# Designing a minibinder against a bacterial pyrophosphokinase

The target is 2-amino-4-hydroxy-6-hydroxymethyldihydropteridine pyrophosphokinase from a Bacteroidota bacterium.

Target sequence: MQQDTGIKSFLLVGSNLGNPLAQIDHGYDLVNEECGQIIHRTACHKTEPWGYHNQPVFYNELWTLETDLKPLKLLEKLKNIEVQCGRKPRSKWYARELDIDILFYGQEIVQLTKLMIPHPWHHKRLFSLKLMQEAAPNFSHPIFEKTSKILIESLPKIVH

Starting binder, 75 residues: QEEEEELEGKRNPQKEWREMKRLARKELGKPLSLETKDAIWAFQTAFVRENPGGTSEELLEAFRKFFREYLRRNQ

Folding the sequences together gives this model.
């Protein structure tokens, strides 16, 4: 079922509604079933809401997925999984947001209307860079050709 | 039809990125900063939105004009 030699894709996973940890775990099982093999999973981190508003705490983790699905097919599977994890069966009120973002797909650069890889916001978000540093400290960003450590040190020097 | 935009044979973003880096380094005469790489990547991304049927050659042609303007504005 799983292949031994696939492309490593790095997925940023988050939830801030309902039972976030359960949604993340449900997504984890489905991704392993439908998309490939998750070979590494970071600790789950609480991320404080940004701004003045009282927003639910986000829970984030990062998965290292070995997959032979091409980027668009992987995106399709992940979108379907997000829907499945966003609500309980038979409970229309327990709709919950589970977000699974493709941060990287090996060293590939994908530029489609529906899919940008590397993820265009990753290098601008400290929590995302810290998770990537934890998961793959030696991974070099395909655009910047730097590790997450260096990109963290460059915040906020990157102007957008 | 999987990977339809790539399979149209009109664009190869990996090759575009490599060529844009080469052109930019030639024009600038030194290694590219993180800020410059971010700007070039933003250009590539915007091209997708503004030119959905565009080719890699059209992107690179537009890039040369973009990058000379970029350098003029950023010295």

All structures here were computed, and every gain, loss or lack of change in binding is a prediction rather than a measurement.

1. The first mutant, Q44W, was predicted to bind more tightly. Gln44, on the binder's second helix, had rested against the target's Gln111, and tryptophan kept that contact while also reaching Ile109. Its broad ring probably covered this partly nonpolar surface better than a slim amide could. Nearby, the binder's Arg49 met the target's Met116, while binder Trp41 shifted away from target His123 and His141. This mutant became the working design.

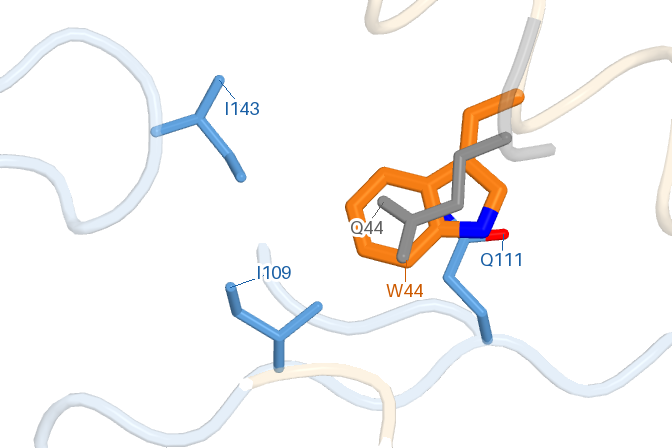
Q44W beside the target's Ile109, Gln111 and Ile143, with the old side chain in gray, the new one in orange and target residues in blue. Throughout, dashed lines are the polar contacts of just the one model drawn; the text follows the consensus of the predictions, so the two can differ.

2. With R11P, P13Y and L34Q together, predicted affinity decreased sharply. The binder's loop residue Arg11 had hydrogen-bonded to the backbone of the target's Gln111, which proline could not do. Yet Tyr13, on the first helix, added contacts with target Val110 and Gln111, and Gln34, on the second, formed hydrogen bonds to target Lys146 and Ser154. Moving a rigid proline may have strained the binder, but no single swap could be blamed. All were dropped.

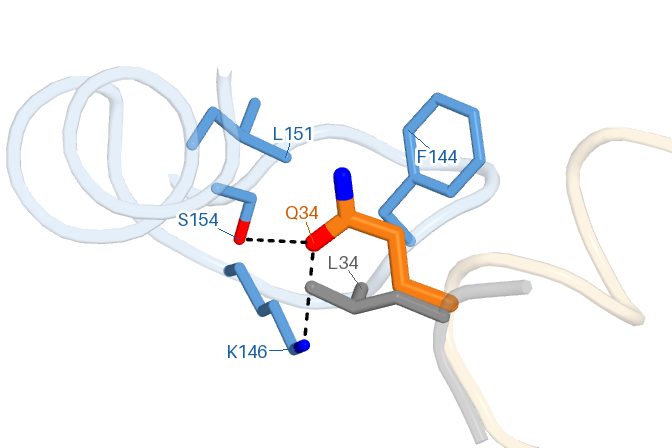
L34Q with the target's Phe144, Lys146, Leu151 and Ser154.

3. Combining L32P, D38M and W41F increased predicted affinity. On the binder's second helix, Asp38 had made a hydrogen bond to the target's His123 and a salt bridge to Lys124. Methionine gave up both and lay against His123 and Phe144. At binder position 41, phenylalanine left the target's Ile109, Gln111 and Pro118, kept Ile143, and picked up Pro120, His123 and Phe144. Loop position 32 had no stable contact before or after. A better nonpolar fit around Phe144 is a plausible explanation, though the credit belongs to the set. All three swaps joined the working design.

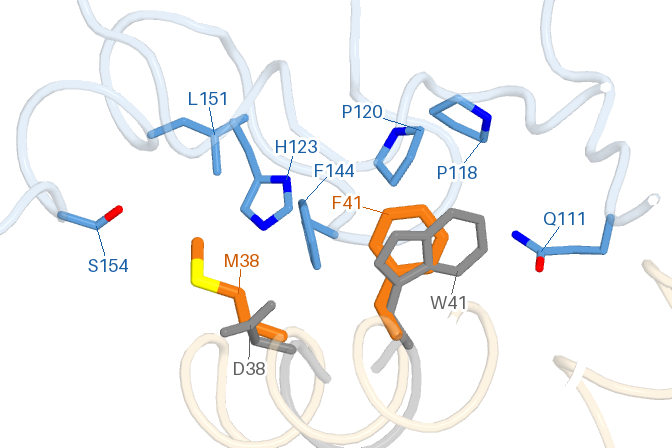
W41F and D38M near the target's Pro118, Pro120, His123 and Phe144.

4. E61A left predicted affinity essentially unchanged. Neither glutamate nor alanine at this position on the binder's third helix engaged the target, so removing the charge cost no contact. The working design kept Glu61.

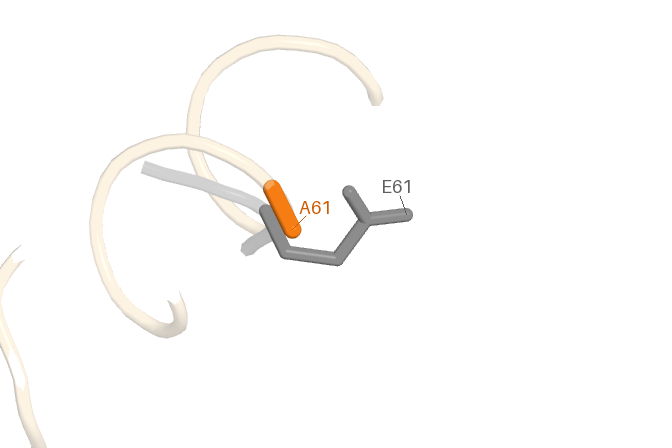
E61A, with no target residue close enough to show.

5. A mutant carrying Q1D, Q14R and R49Q was predicted to bind about as tightly as the working design. Arg14, on the binder's first helix, reproduced glutamine's hydrogen bond to the backbone of the target's Gln107 and its contact with Ile109. Both side chains can donate to a backbone carbonyl, which may explain the tolerance. Gln49 still touched target Met116, and the binder's first residue remained free. Binder Trp17 lost contact with Ile109. None of the swaps was kept.

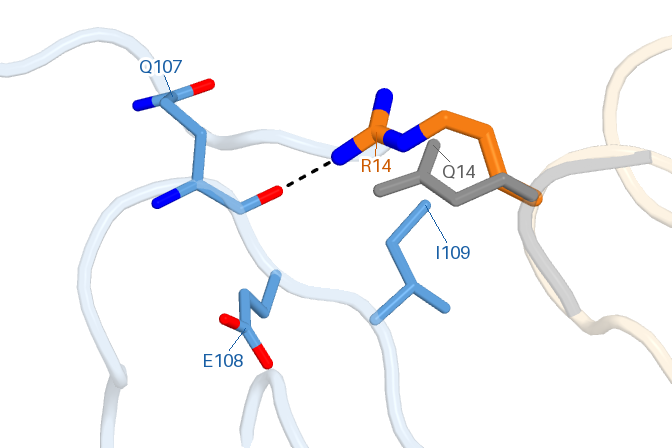
Q14R beside the target's Gln107, Glu108 and Ile109.

6. L34W was predicted to bind more weakly. The binder's Leu34 had nestled against the target's Phe144 and Leu151. Tryptophan kept Leu151 and reached Lys146 and Ser154, but it left Phe144. The double ring was probably too bulky to sit where leucine did, and the more polar neighbors it found seem to have been poor compensation. Leucine stayed.

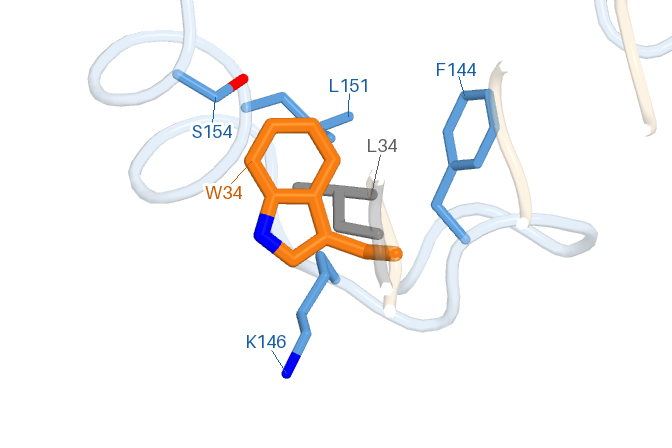
L34W among the target's Phe144, Lys146, Leu151 and Ser154.

7. K15A, L60I and R68A together made no real difference to predicted binding. Position 15 on the binder's first helix and positions 60 and 68 on its third had no lasting target contact in either form. A hydrogen bond appeared between binder Glu8 and the backbone of target Thr113, without evident benefit. The working design stood.

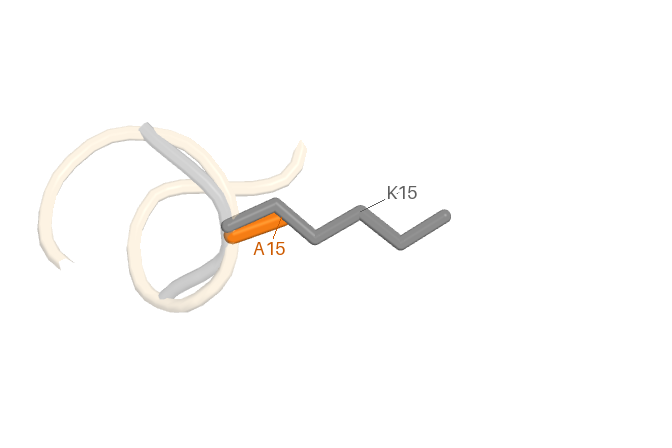
K15A, with no target residue within drawing range.

8. Predicted affinity decreased for the combination of R11V, F41N and T45S. Valine lost the binder's hydrogen bond to the backbone of target Gln111. Asn41 still touched the target's Ile143 and Phe144 but no longer reached Pro120 or His123. Ser45, a helical turn along, kept target Met116 and also lost Pro120. Smaller, more polar side chains probably left this nonpolar patch underfilled, although the swaps were not tested separately. They were discarded.

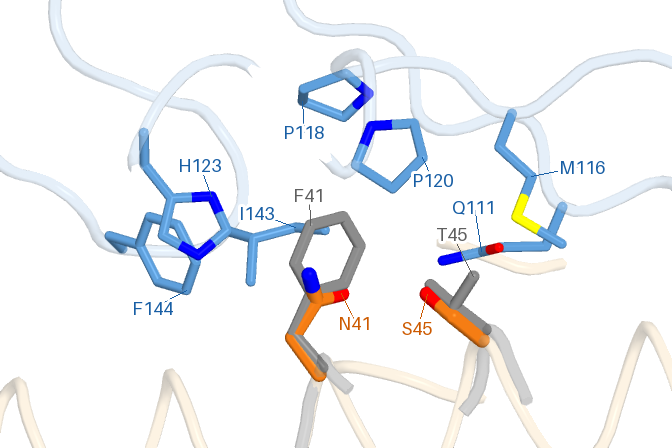
F41N and T45S near the target's Met116, Pro120, His123, Ile143 and Phe144.

9. F66W was predicted to bind much like the working design. Neither aromatic residue at this site on the binder's third helix had a stable target contact, so the larger ring added nothing to the interface. Phe66 was retained.

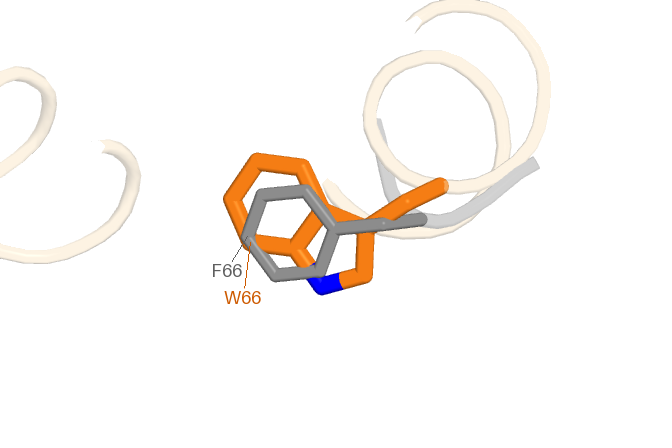
F66W, with no target residue near enough to draw.

10. Grouping Q14R with F66W and R68A also preserved predicted affinity. The binder's Arg14 again stood in for glutamine against the target's Gln107 backbone and Ile109, and binder Trp17 again slipped off Ile109. The third-helix swaps stayed clear of the target. Nothing was carried forward.

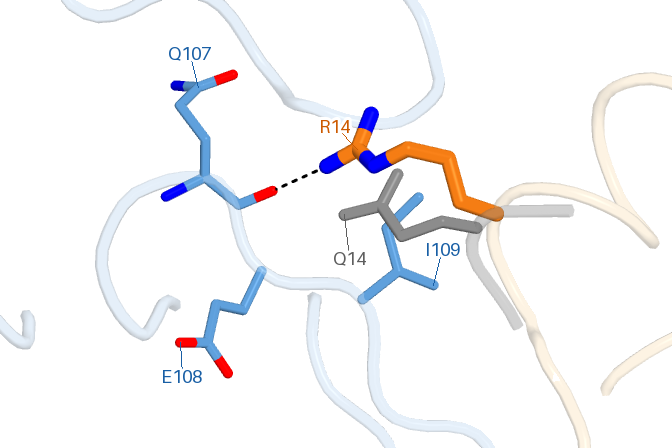
Q14R and the target's Gln107, Glu108 and Ile109.

11. The mutant with E5D, K21L and W44Q was predicted to bind far more weakly. The shorter Asp5 lost the binder's salt bridge to target Lys114, and the uncharged Leu21, on the first helix, lost the one to target Glu145. Restoring Gln44 kept the target's Gln111 but gave up Ile109. Since tryptophan had helped on its own in the first mutant, its removal probably contributed, and the broken salt bridges may have added to the loss. The working design was unchanged.

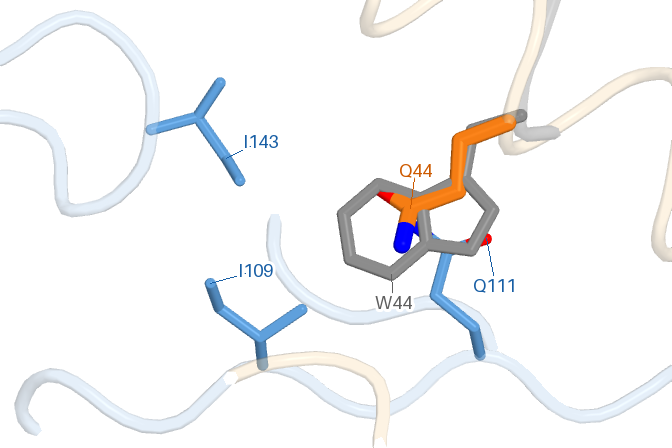
W44Q beside the target's Ile109, Gln111 and Ile143.

12. For Q14R, L23I and R49Q, predicted affinity held steady. Binder positions 14 and 49 kept their partners, and position 23 on the first helix had none. The backbone of binder Val48 gained a hydrogen bond to target Thr113, while binder Trp17 left target Ile109. The salt bridge from binder Lys21 to target Glu145 also vanished, which suggests that it was not essential by itself. These swaps were set aside.

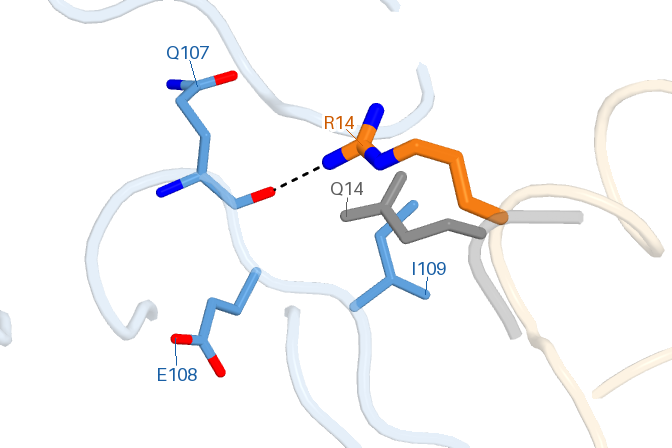
Q14R next to the target's Gln107, Glu108 and Ile109.

13. Q14R with K15A and K65A gave no appreciable change in predicted binding. Neither binder lysine had engaged the target, and nor did the alanines. Arg14 kept glutamine's contacts, binder Glu8 bonded to the backbone of target Thr113, and binder Trp17 lost target Ile109. That last loss accompanied every mutant carrying Arg14, hinting that arginine displaced the ring. The working design kept Gln14 and both lysines.

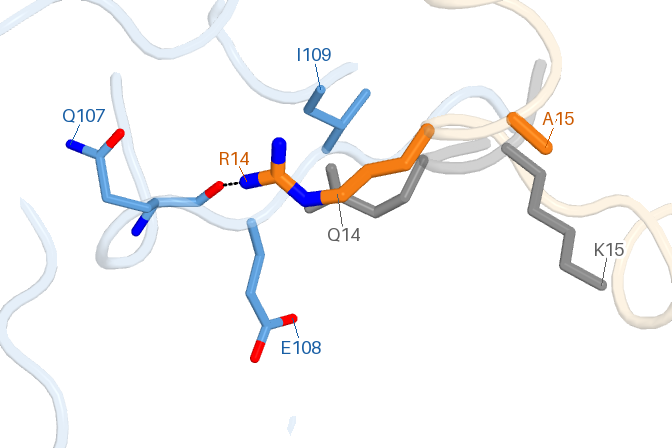
Q14R and K15A near the target's Gln107, Glu108 and Ile109.

14. T36V was neutral for predicted affinity. Although position 36 lies on the binder's second helix, neither threonine nor the similarly shaped valine held a contact with the target. Binder Thr45 lost touch with target Pro120, apparently at little cost. Thr36 stayed.

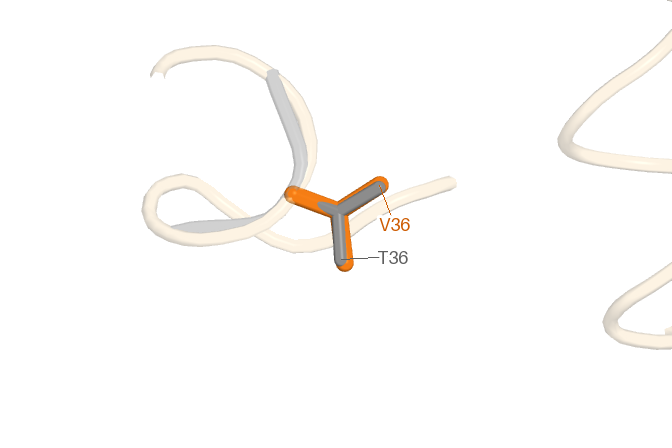
T36V, with no target residue close enough to appear.

15. With N12D, the binder was predicted to bind about as well as before. This loop residue, just ahead of the first helix, had no stable target partner, and the added negative charge found none. The swap was not adopted.

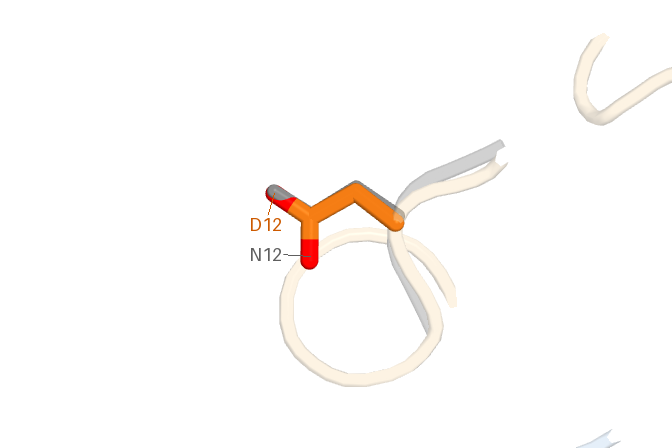
N12D, with no target residue in range to be shown.

16. E6Y, L34Y and M38Q together left predicted affinity about level. In the binder's N-terminal loop, Tyr6 found the target's Leu72 and Leu112, and Glu2 formed hydrogen bonds to target Thr113. Tyr34 reached target Lys146 and Ser154 while keeping Leu151 and, unlike tryptophan, Phe144. Gln38 lay against target His123 and Phe144 as methionine had, while binder Thr45 lost target Pro120. Positions 34 and 38 seemed to accept some polarity here, though gains and losses may have canceled. None was retained.

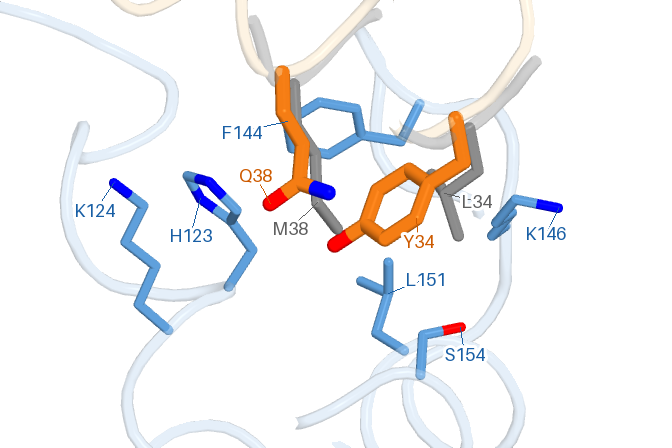
L34Y and M38Q near the target's His123, Phe144, Lys146, Leu151 and Ser154.

17. The mutant combining E3V, R11E and Q14E showed no clear shift in predicted affinity. The binder's Val3 only grazed the target's Leu72, Leu112 and Lys114. Glu14 hydrogen-bonded to the backbone of target Ile109 in place of Gln107, and Glu11 lost the bond to target Gln111. Binder Pro13 also left Gln111, while binder Glu6 gained contacts with target Leu112 and Thr113. Either those compensated, or Arg11's hydrogen bond alone did not explain the declines in mutants 2 and 8. The swaps were not kept.

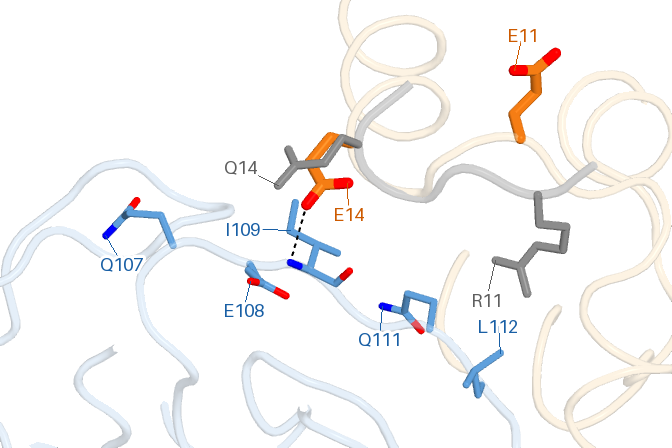
Q14E and R11E near the target's Gln107, Ile109, Gln111 and Leu112.

The best design overall was mutant 3, carrying L32P, D38M, W41F and Q44W. It was predicted to bind far more tightly than the starting binder, with a confidently modelled interface.

Final sequence: QEEEEELEGKRNPQKEWREMKRLARKELGKPPSLETKMAIFAFWTAFVRENPGGTSEELLEAFRKFFREYLRRNQ

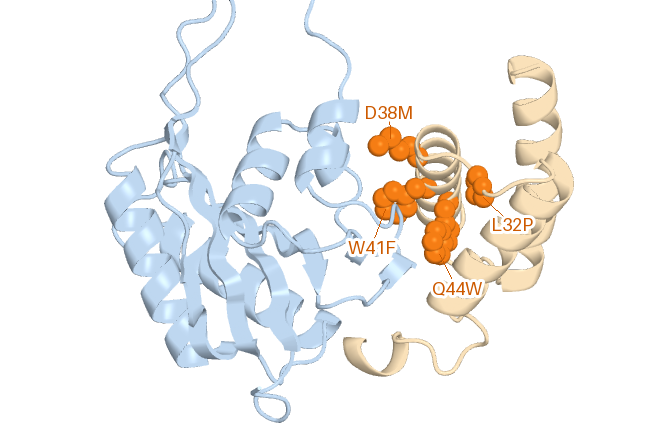
The final complex, with the target in pale blue, the binder in pale orange and the side chains that differ from the start as orange spheres.

For this target, the predictions favor a largely nonpolar face on the binder's second helix. The clearest preference is tryptophan at position 44, spanning the target's Ile109 and Gln111. Phenylalanine at 41 suits the patch of target Pro120, His123, Ile143 and Phe144, with methionine or perhaps glutamine beside it at 38, although these were only tested alongside other swaps. Position 34 favors leucine against target Phe144 and Leu151, and may tolerate tyrosine. Binder Thr45, Val48 and Arg49 cover the target's Met116.

On the first helix, binder Pro13, Gln14 and Trp17 gather around target Ile109, and position 14 accepts several long polar side chains. Salt bridges run from binder Glu5 to target Lys114, and from binder Lys21 and Lys37 to target Glu145, though none was shown to be essential alone.

The predictions argue against tryptophan at 34 and glutamine at 44. More tentatively, they discourage small polar residues at 41 and 45 together, and the combination of Pro11, Tyr13 and Gln34. Swaps on the third helix and extra contacts from the N-terminal loop brought no predicted gain.